A lone phenylalanine on a loop is the landmark of this site, which also takes in a histidine-bearing strand and a helical stretch of leucines and arginines. The target is PTS fructose transporter subunit IIA from Bacillota.

Target sequence: MDKIIVKDLINLSLRAKDKENAIKEMASMMESCQRLNDKEEYIRVVMEREGLSTTGIGFGVGIPHGKSNSVNIPTLAFGRSREGIEWQSLDDKPVHMVFLIGVPESSASNEHLRILALLSRKLMDENFRKNLMEIENEDELLSILGEVFKHIAA

Starting minibinder, 69 residues: DDDEEVEKMILSFLMIMLEAILEAIEENEEDGDDEADGEEVDEIYEEFFAFVAEFKKYLKEMRERERER

The two are predicted to dock like this:
Amino acid sequence: MDKIIVKDLINLSLRAKDKENAIKEMASMMESCQRLNDKEEYIRVVMEREGLSTTGIGFGVGIPHGKSNSVNIPTLAFGRSREGIEWQSLDDKPVHMVFLIGVPESSASNEHLRILALLSRKLMDENFRKNLMEIENEDELLSILGEVFKHIAA
Amino acid sequence: DDDEEVEKMILSFLMIMLEAILEAIEENEEDGDDEADGEEVDEIYEEFFAFVAEFKKYLKEMRERERER
């Protein structure tokens, strides 16, 4: 239960069509996995960060994130939308893969940075992005993401 | 152009990483002056420089593809 991502934090068919609703849909997943003690506060923190600059980084990827007392343990949720989600991305294209990241305020000061750095290095790899878009087996996808973050645990 | 899009993605990651670095540094300043804070700052810089090293590698590879065109 202390892993950053578990199977129920993977959603291969997000329904949301825009950024805010995608963050809400995925935050509900995190709450259902007991990763949040205050879902609405977490959403507020993430949306506040999004308001400063989009986390739609290109190639169909969004990495909304927030550090907050509303998060119980470091958590990553993965969501995919083949139809695309409006994210006001820097490349003006929709997001198809969302990596929602939550870190408790009690975490080490660099924990948020460590998660983002690990994800960044993998997302620069075109084959990694292609695999995440093509895999339909949640257990296989969990294995791939779990390996990336195996040293990140509460 | 694929190279331009990769460059934009890398710059986006750098901006997000800089944001996280500044946040982590501010948290250490608020927490005081003990020696443990210095070690966390060093780890923050190590993660950032590791990322920068990978960025330089991708730029070199993109430049080599451009030259061979």

Every structure and binding effect here is predicted by computer rather than measured. Each round mutates the baseline, the best design so far, and is compared with it. Residues belong to the binder unless marked as the target's.

## Round 1

Problem: Will the target be bound less tightly in the model after S12A and A20I?

Solution: No, more tightly, as modelled, and both mutations enter the baseline. The starting design cannot be placed reliably. Now, from helix 1, A12 meets target I57, and I20 rests against target H112, L113 and L116. Added nonpolar surface plausibly anchors the helix, though neither mutation can be credited alone.

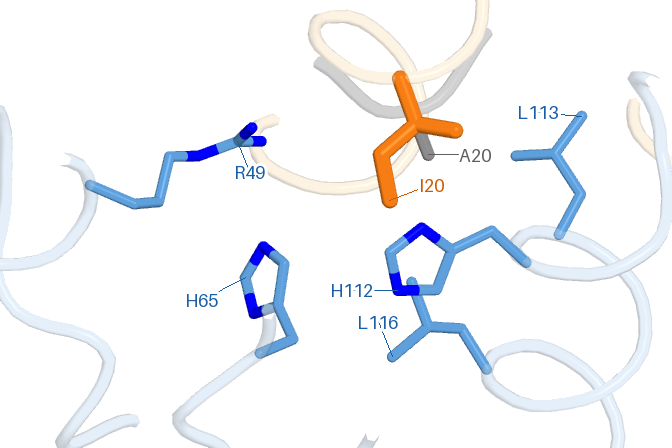
A20I near target H65, H112, L113 and L116, with the old side chain gray, the new one orange and target residues blue. In every panel, a dashed line is a polar contact in that particular model; only those that persist from model to model count as bonds in the text.

## Round 2

Problem: True or false: E19I, E23P and E47R make a weaker predicted binder.

Solution: True, predicted binding is far weaker, so the baseline stands. E19 and E23 in helix 1 form salt bridges with target R49, and E47 in helix 2 forms one with target R114. The variant has no dependable placement. Lost charge pairing and a helix-disrupting proline may both contribute.

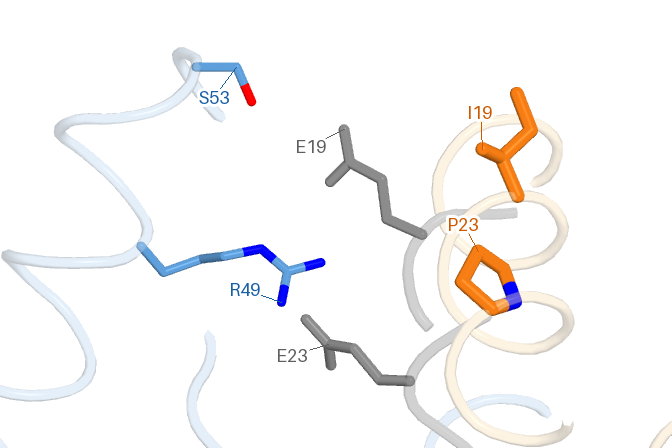
E19I and E23P, overlaid on the baseline pose, near target R49 and S53.

## Round 3

Problem: Should E5A with F13L and I16M be considered a predicted gain-of-binding variant?

Solution: Yes, it gains predicted binding, and all three helix 1 mutations are kept. A5 still touches target F59 but lacks E5's salt bridge to target K93. L13 retains target I57 and S120 while giving up target I63 and L123. Residue 16 trades target I63 for target T55 and H65, and M17 newly reaches target A117. Flexible aliphatic side chains may seat the helix better, but their separate effects are unknown.

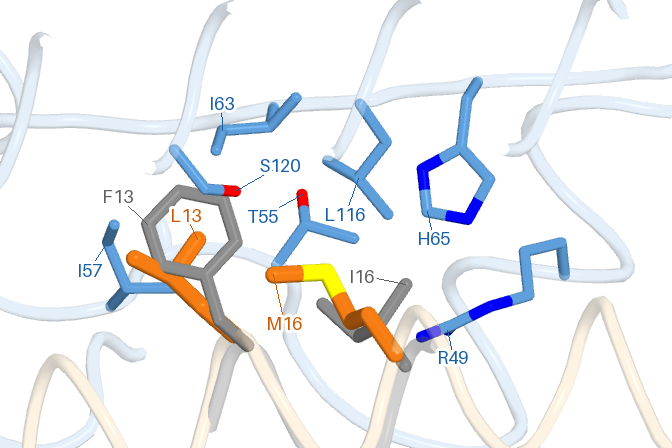
I16M and F13L among target T55, I57, I63, H65 and S120.

## Round 4

Problem: Is the target expected to be bound less tightly after F48E and A50G?

Solution: Yes, far less tightly in the prediction, and both are discarded. In helix 2, F48 touches target L113 and A50 touches target R121. Neither replacement holds a contact, and E54 stops packing against target R121. Glutamate probably suits a leucine neighbour poorly, and glycine may loosen the helix.

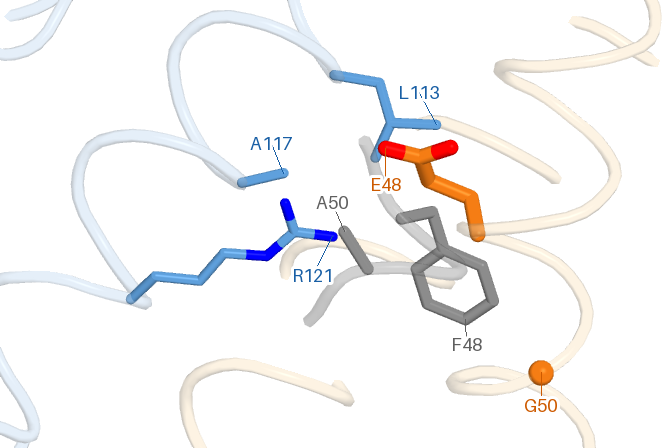
F48E and A50G with target L113, A117 and R121.

## Round 5

Problem: True or false: N28I weakens predicted binding.

Solution: False, the modelled binder becomes stronger, and I28 stays. N28 in helix 1 has no lasting target contact, whereas I28 leans on target S109, probably extending the packed surface.

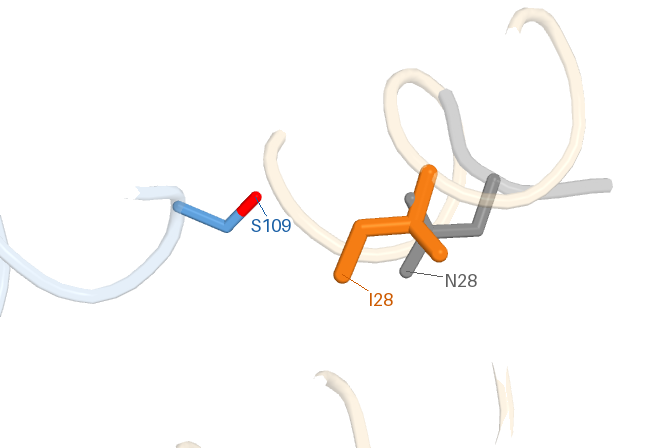
N28I beside target S109.

## Round 6

Problem: Should M17E with F51G count as a predicted gain-of-binding variant?

Solution: No, its computed binding falls sharply, and the baseline holds. M17 in helix 1 lies against target L113, L116 and A117, and F51 in helix 2 against target S120 and R121. The variant finds no convincing pose. A charge facing leucines and the removal of an aromatic ring could each be responsible.

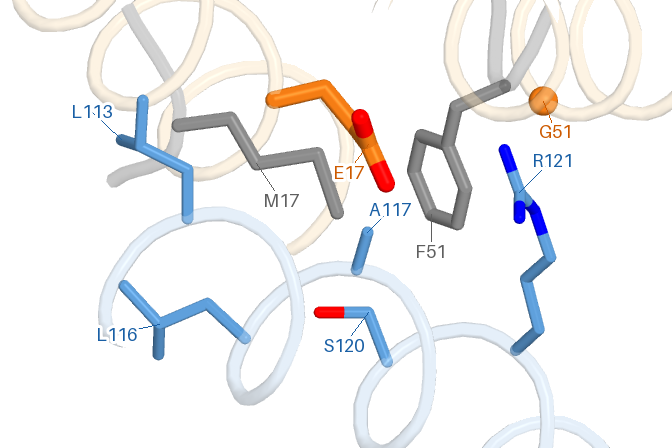
M17E and F51G with target L113, L116, A117, S120 and R121.

## Round 7

Problem: Will the model show the target bound less tightly after E54K?

Solution: Yes, less tightly by prediction, so E54 remains. This helix 2 position touches target R121 either way, but only glutamate forms a salt bridge. Replacing attraction with like charge probably explains the loss.

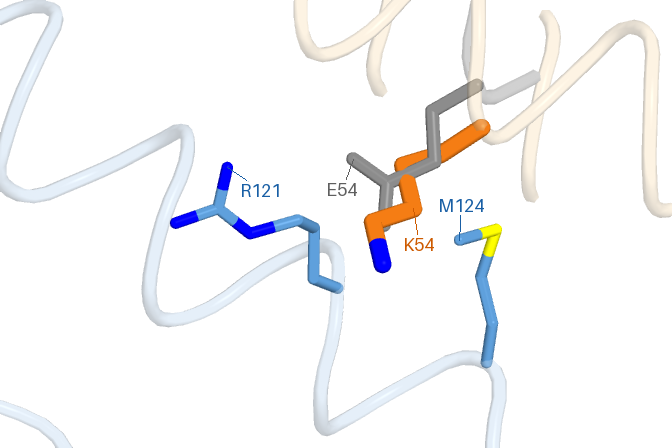
E54K near target R121 and M124.

## Round 8

Problem: True or false: M9Q and F48H make the modelled binder weaker.

Solution: True, it is predicted to be much weaker, and neither is kept. M9 in helix 1 nestles among target I57, F59 and M124, while F48 only grazes target L113. The variant's placement is uncertain. Polar glutamine probably suits that greasy cluster badly, though histidine may share the blame.

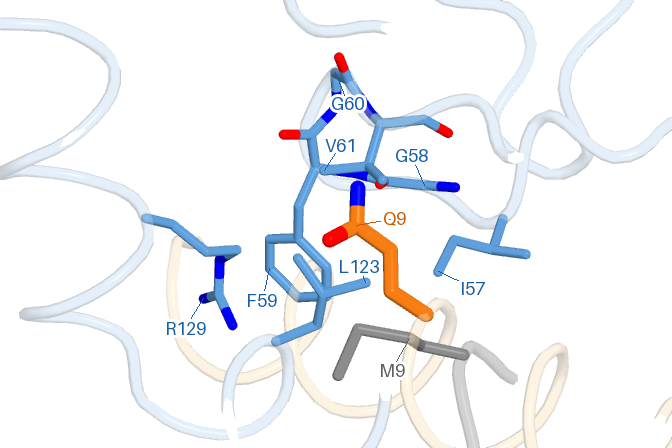
M9Q, overlaid on the baseline pose, near target I57, F59 and L123.

## Round 9

Problem: Should M17G be considered a gain-of-binding variant in the model?

Solution: Yes, it gains predicted binding and becomes the baseline. Methionine's packing against target L113, L116 and A117 dwindles to a light touch on the two leucines. Elsewhere, M16 reaches target I63, and E40 and E47 gain hydrogen bonds to target S109 and N110, respectively. E47 leaves target L113 and R114, and F51 leaves target R121. Removing bulk may let both helices settle more favorably.

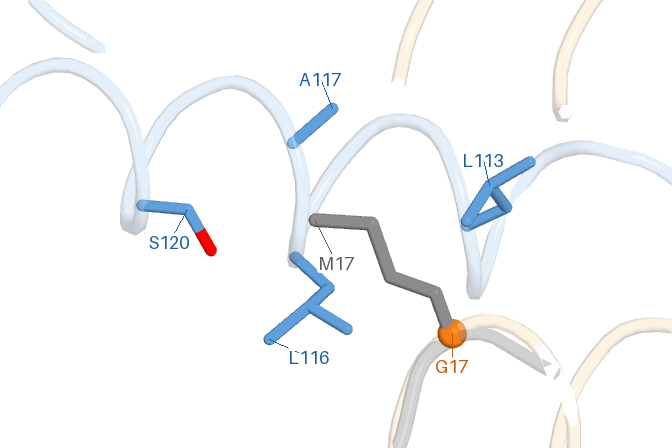
M17G facing target L113, L116, A117 and S120.

## Round 10

Problem: Will the target be held less tightly, as computed, after D2K, V6R and I44V?

Solution: Yes, the predicted hold loosens, and all three are dropped. Loop residue 2 has no stable contact either way. In helix 1, R6 only brushes target F59, which V6 packs against. In helix 2, V44 keeps target S109 but loses target N110. D1 also comes away from target F59 and E126. Reduced packing is a likely cause, with no single mutation isolated.

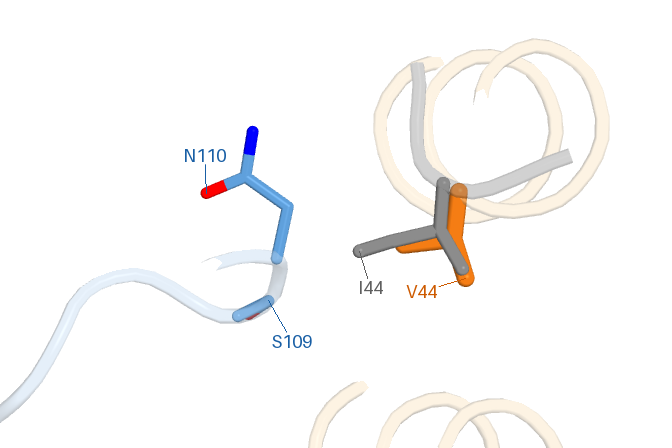
I44V beside target S109 and N110.

## Round 11

Problem: True or false: E47L yields a weaker predicted binder.

Solution: True, far weaker in the model, so E47 is retained. Leucine touches target N110, L113 and R114 but cannot make glutamate's hydrogen bond to target N110. M16 also loses target I63, and I44 loses target N110. The polar interaction appears to be worth more than the added packing.

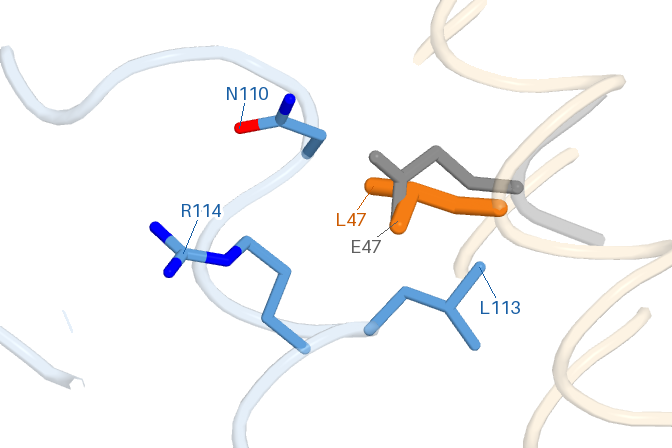
E47L with target N110, L113 and R114.

## Round 12

Problem: Is D42A with E47L a predicted gain-of-binding variant?

Solution: No, it loses much predicted binding and is set aside. Position 42 in helix 2 makes no consistent contact before or after. L47 meets target N110 and R114 without the hydrogen bond, while M16 parts from target I63 and F51 from target L113. E47L alone could account for this.

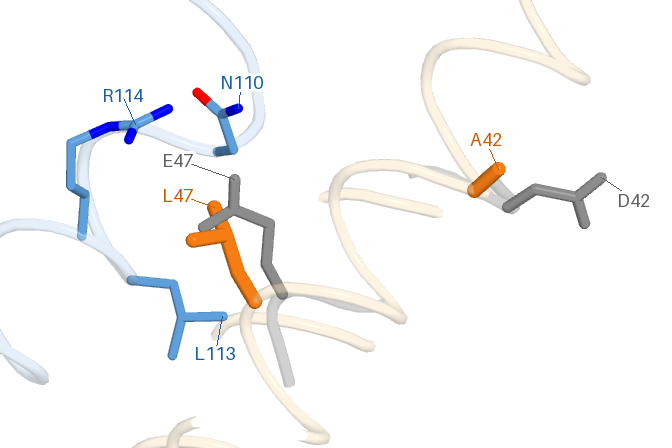
E47L and D42A, shown with target N110, L113 and R114.

## Round 13

Problem: Is the target predicted to be bound less tightly after D1A, A24L and F51W?

Solution: Yes, far less tightly as computed, leaving the baseline unchanged. D1, in the opening loop, touches target F59, makes a backbone hydrogen bond to target E126 despite their like charges, and forms a salt bridge with target R129. A1 keeps none of this. L24 in helix 1 firms up a faint contact with target S109, and W51 keeps F51's partners, target L113, L116, A117 and S120. Meanwhile M16, I20 and I28 lose target I63, L116 and S109, respectively. A lost anchor, added bulk or both may be at fault.

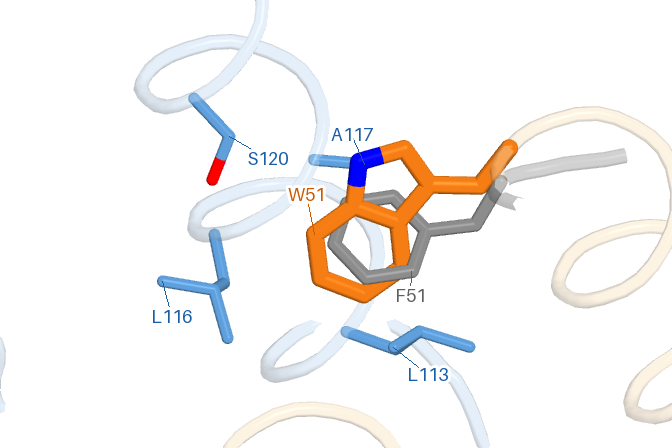
F51W against target L113, L116, A117 and S120.

## Round 14

Problem: True or false: E27D and E47L together weaken modelled binding.

Solution: True, predicted binding weakens greatly, and neither is adopted. In helix 1, D27 preserves the salt bridge to target K67 and stays near the like-charged target E105. L47 again touches target N110 and R114 without the hydrogen bond. A24 gains packing against target S109, but M16 loses target I63. E47L is the likelier cause.

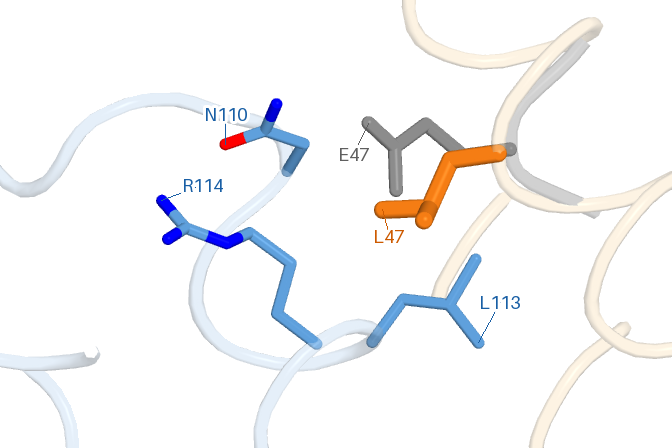
E47L near target N110, L113 and R114.

## Round 15

Problem: Should E47F be classed as a predicted gain-of-binding variant?

Solution: No, the computed loss is large, and the baseline stands. Phenylalanine reaches target N110, L113 and R114 but forfeits the hydrogen bond, while F51 loses target L113 and F55 loses target S120. As with leucine, nonpolar contact seems a poor substitute for glutamate.

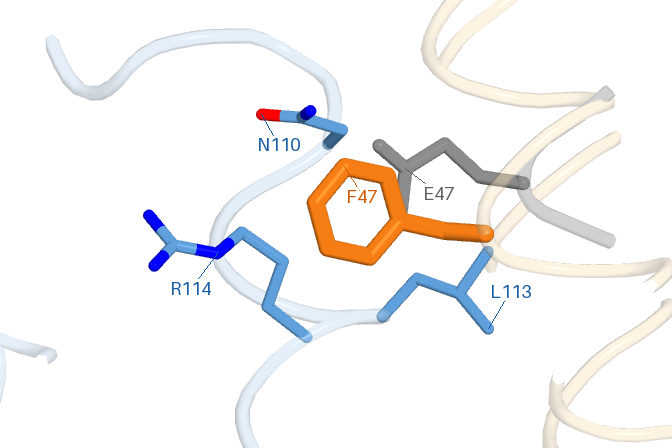
E47F with target N110, L113 and R114.

## Round 16

Problem: Will the target be bound less tightly in the model after E27D?

Solution: No, about equally tightly by prediction, and the baseline keeps E27. The shorter aspartate stays near target E105 but this time lacks the salt bridge to target K67, suggesting that the bridge contributes little.

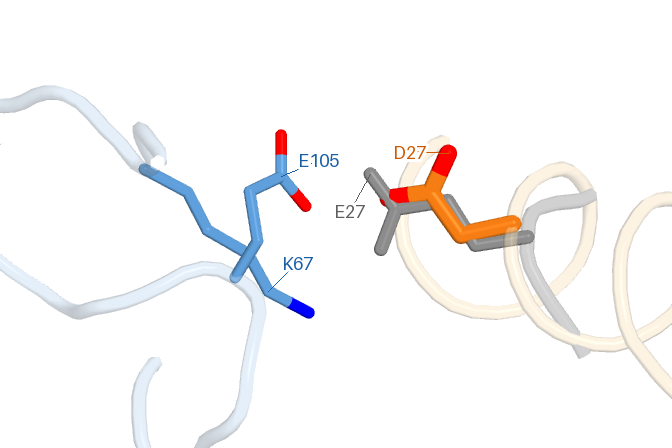
E27D near target K67 and E105.

## What the target wants

The overall best design comes from round 9 and carries E5A, S12A, F13L, I16M, M17G, A20I and N28I. It is predicted to bind far better than the start, with a confidently modelled interface.

Final sequence: DDDEAVEKMILALLMMGLEIILEAIEEIEEDGDDEADGEEVDEIYEEFFAFVAEFKKYLKEMRERERER

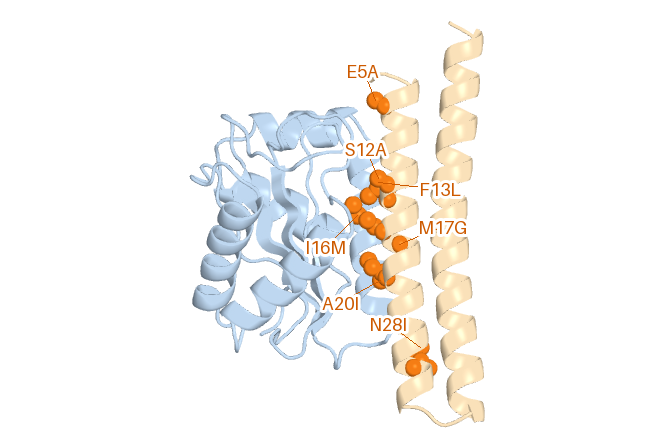
The final complex, with the target pale blue, the binder pale orange and side chains that differ from the start as orange spheres.

The predictions favor a nonpolar face on helix 1. A5, V6, M9, A12 and L13 cover the target's I57 and F59, M16 and I20 meet target H65 and L116, and I28 reaches target S109. At position 17, glycine is preferred to methionine. On helix 2, I44, F51, F55 and Y58 lay hydrophobic side chains along the target from S109 to M124, although their individual contributions are untested.

Around this core, the predictions favor acidic side chains. Single mutations support E47, hydrogen-bonded to target N110, and E54, paired with target R121. D1 and E19 pair with target R129 and R49, but their support comes only from combined mutations. Position 27 accepts either acid.

The predictions argue against leucine or phenylalanine at 47 and lysine at 54. Less certainly, they disfavor polar replacements at 6, 9, 17 and 48, proline within helix 1, and glycine or tryptophan at 51.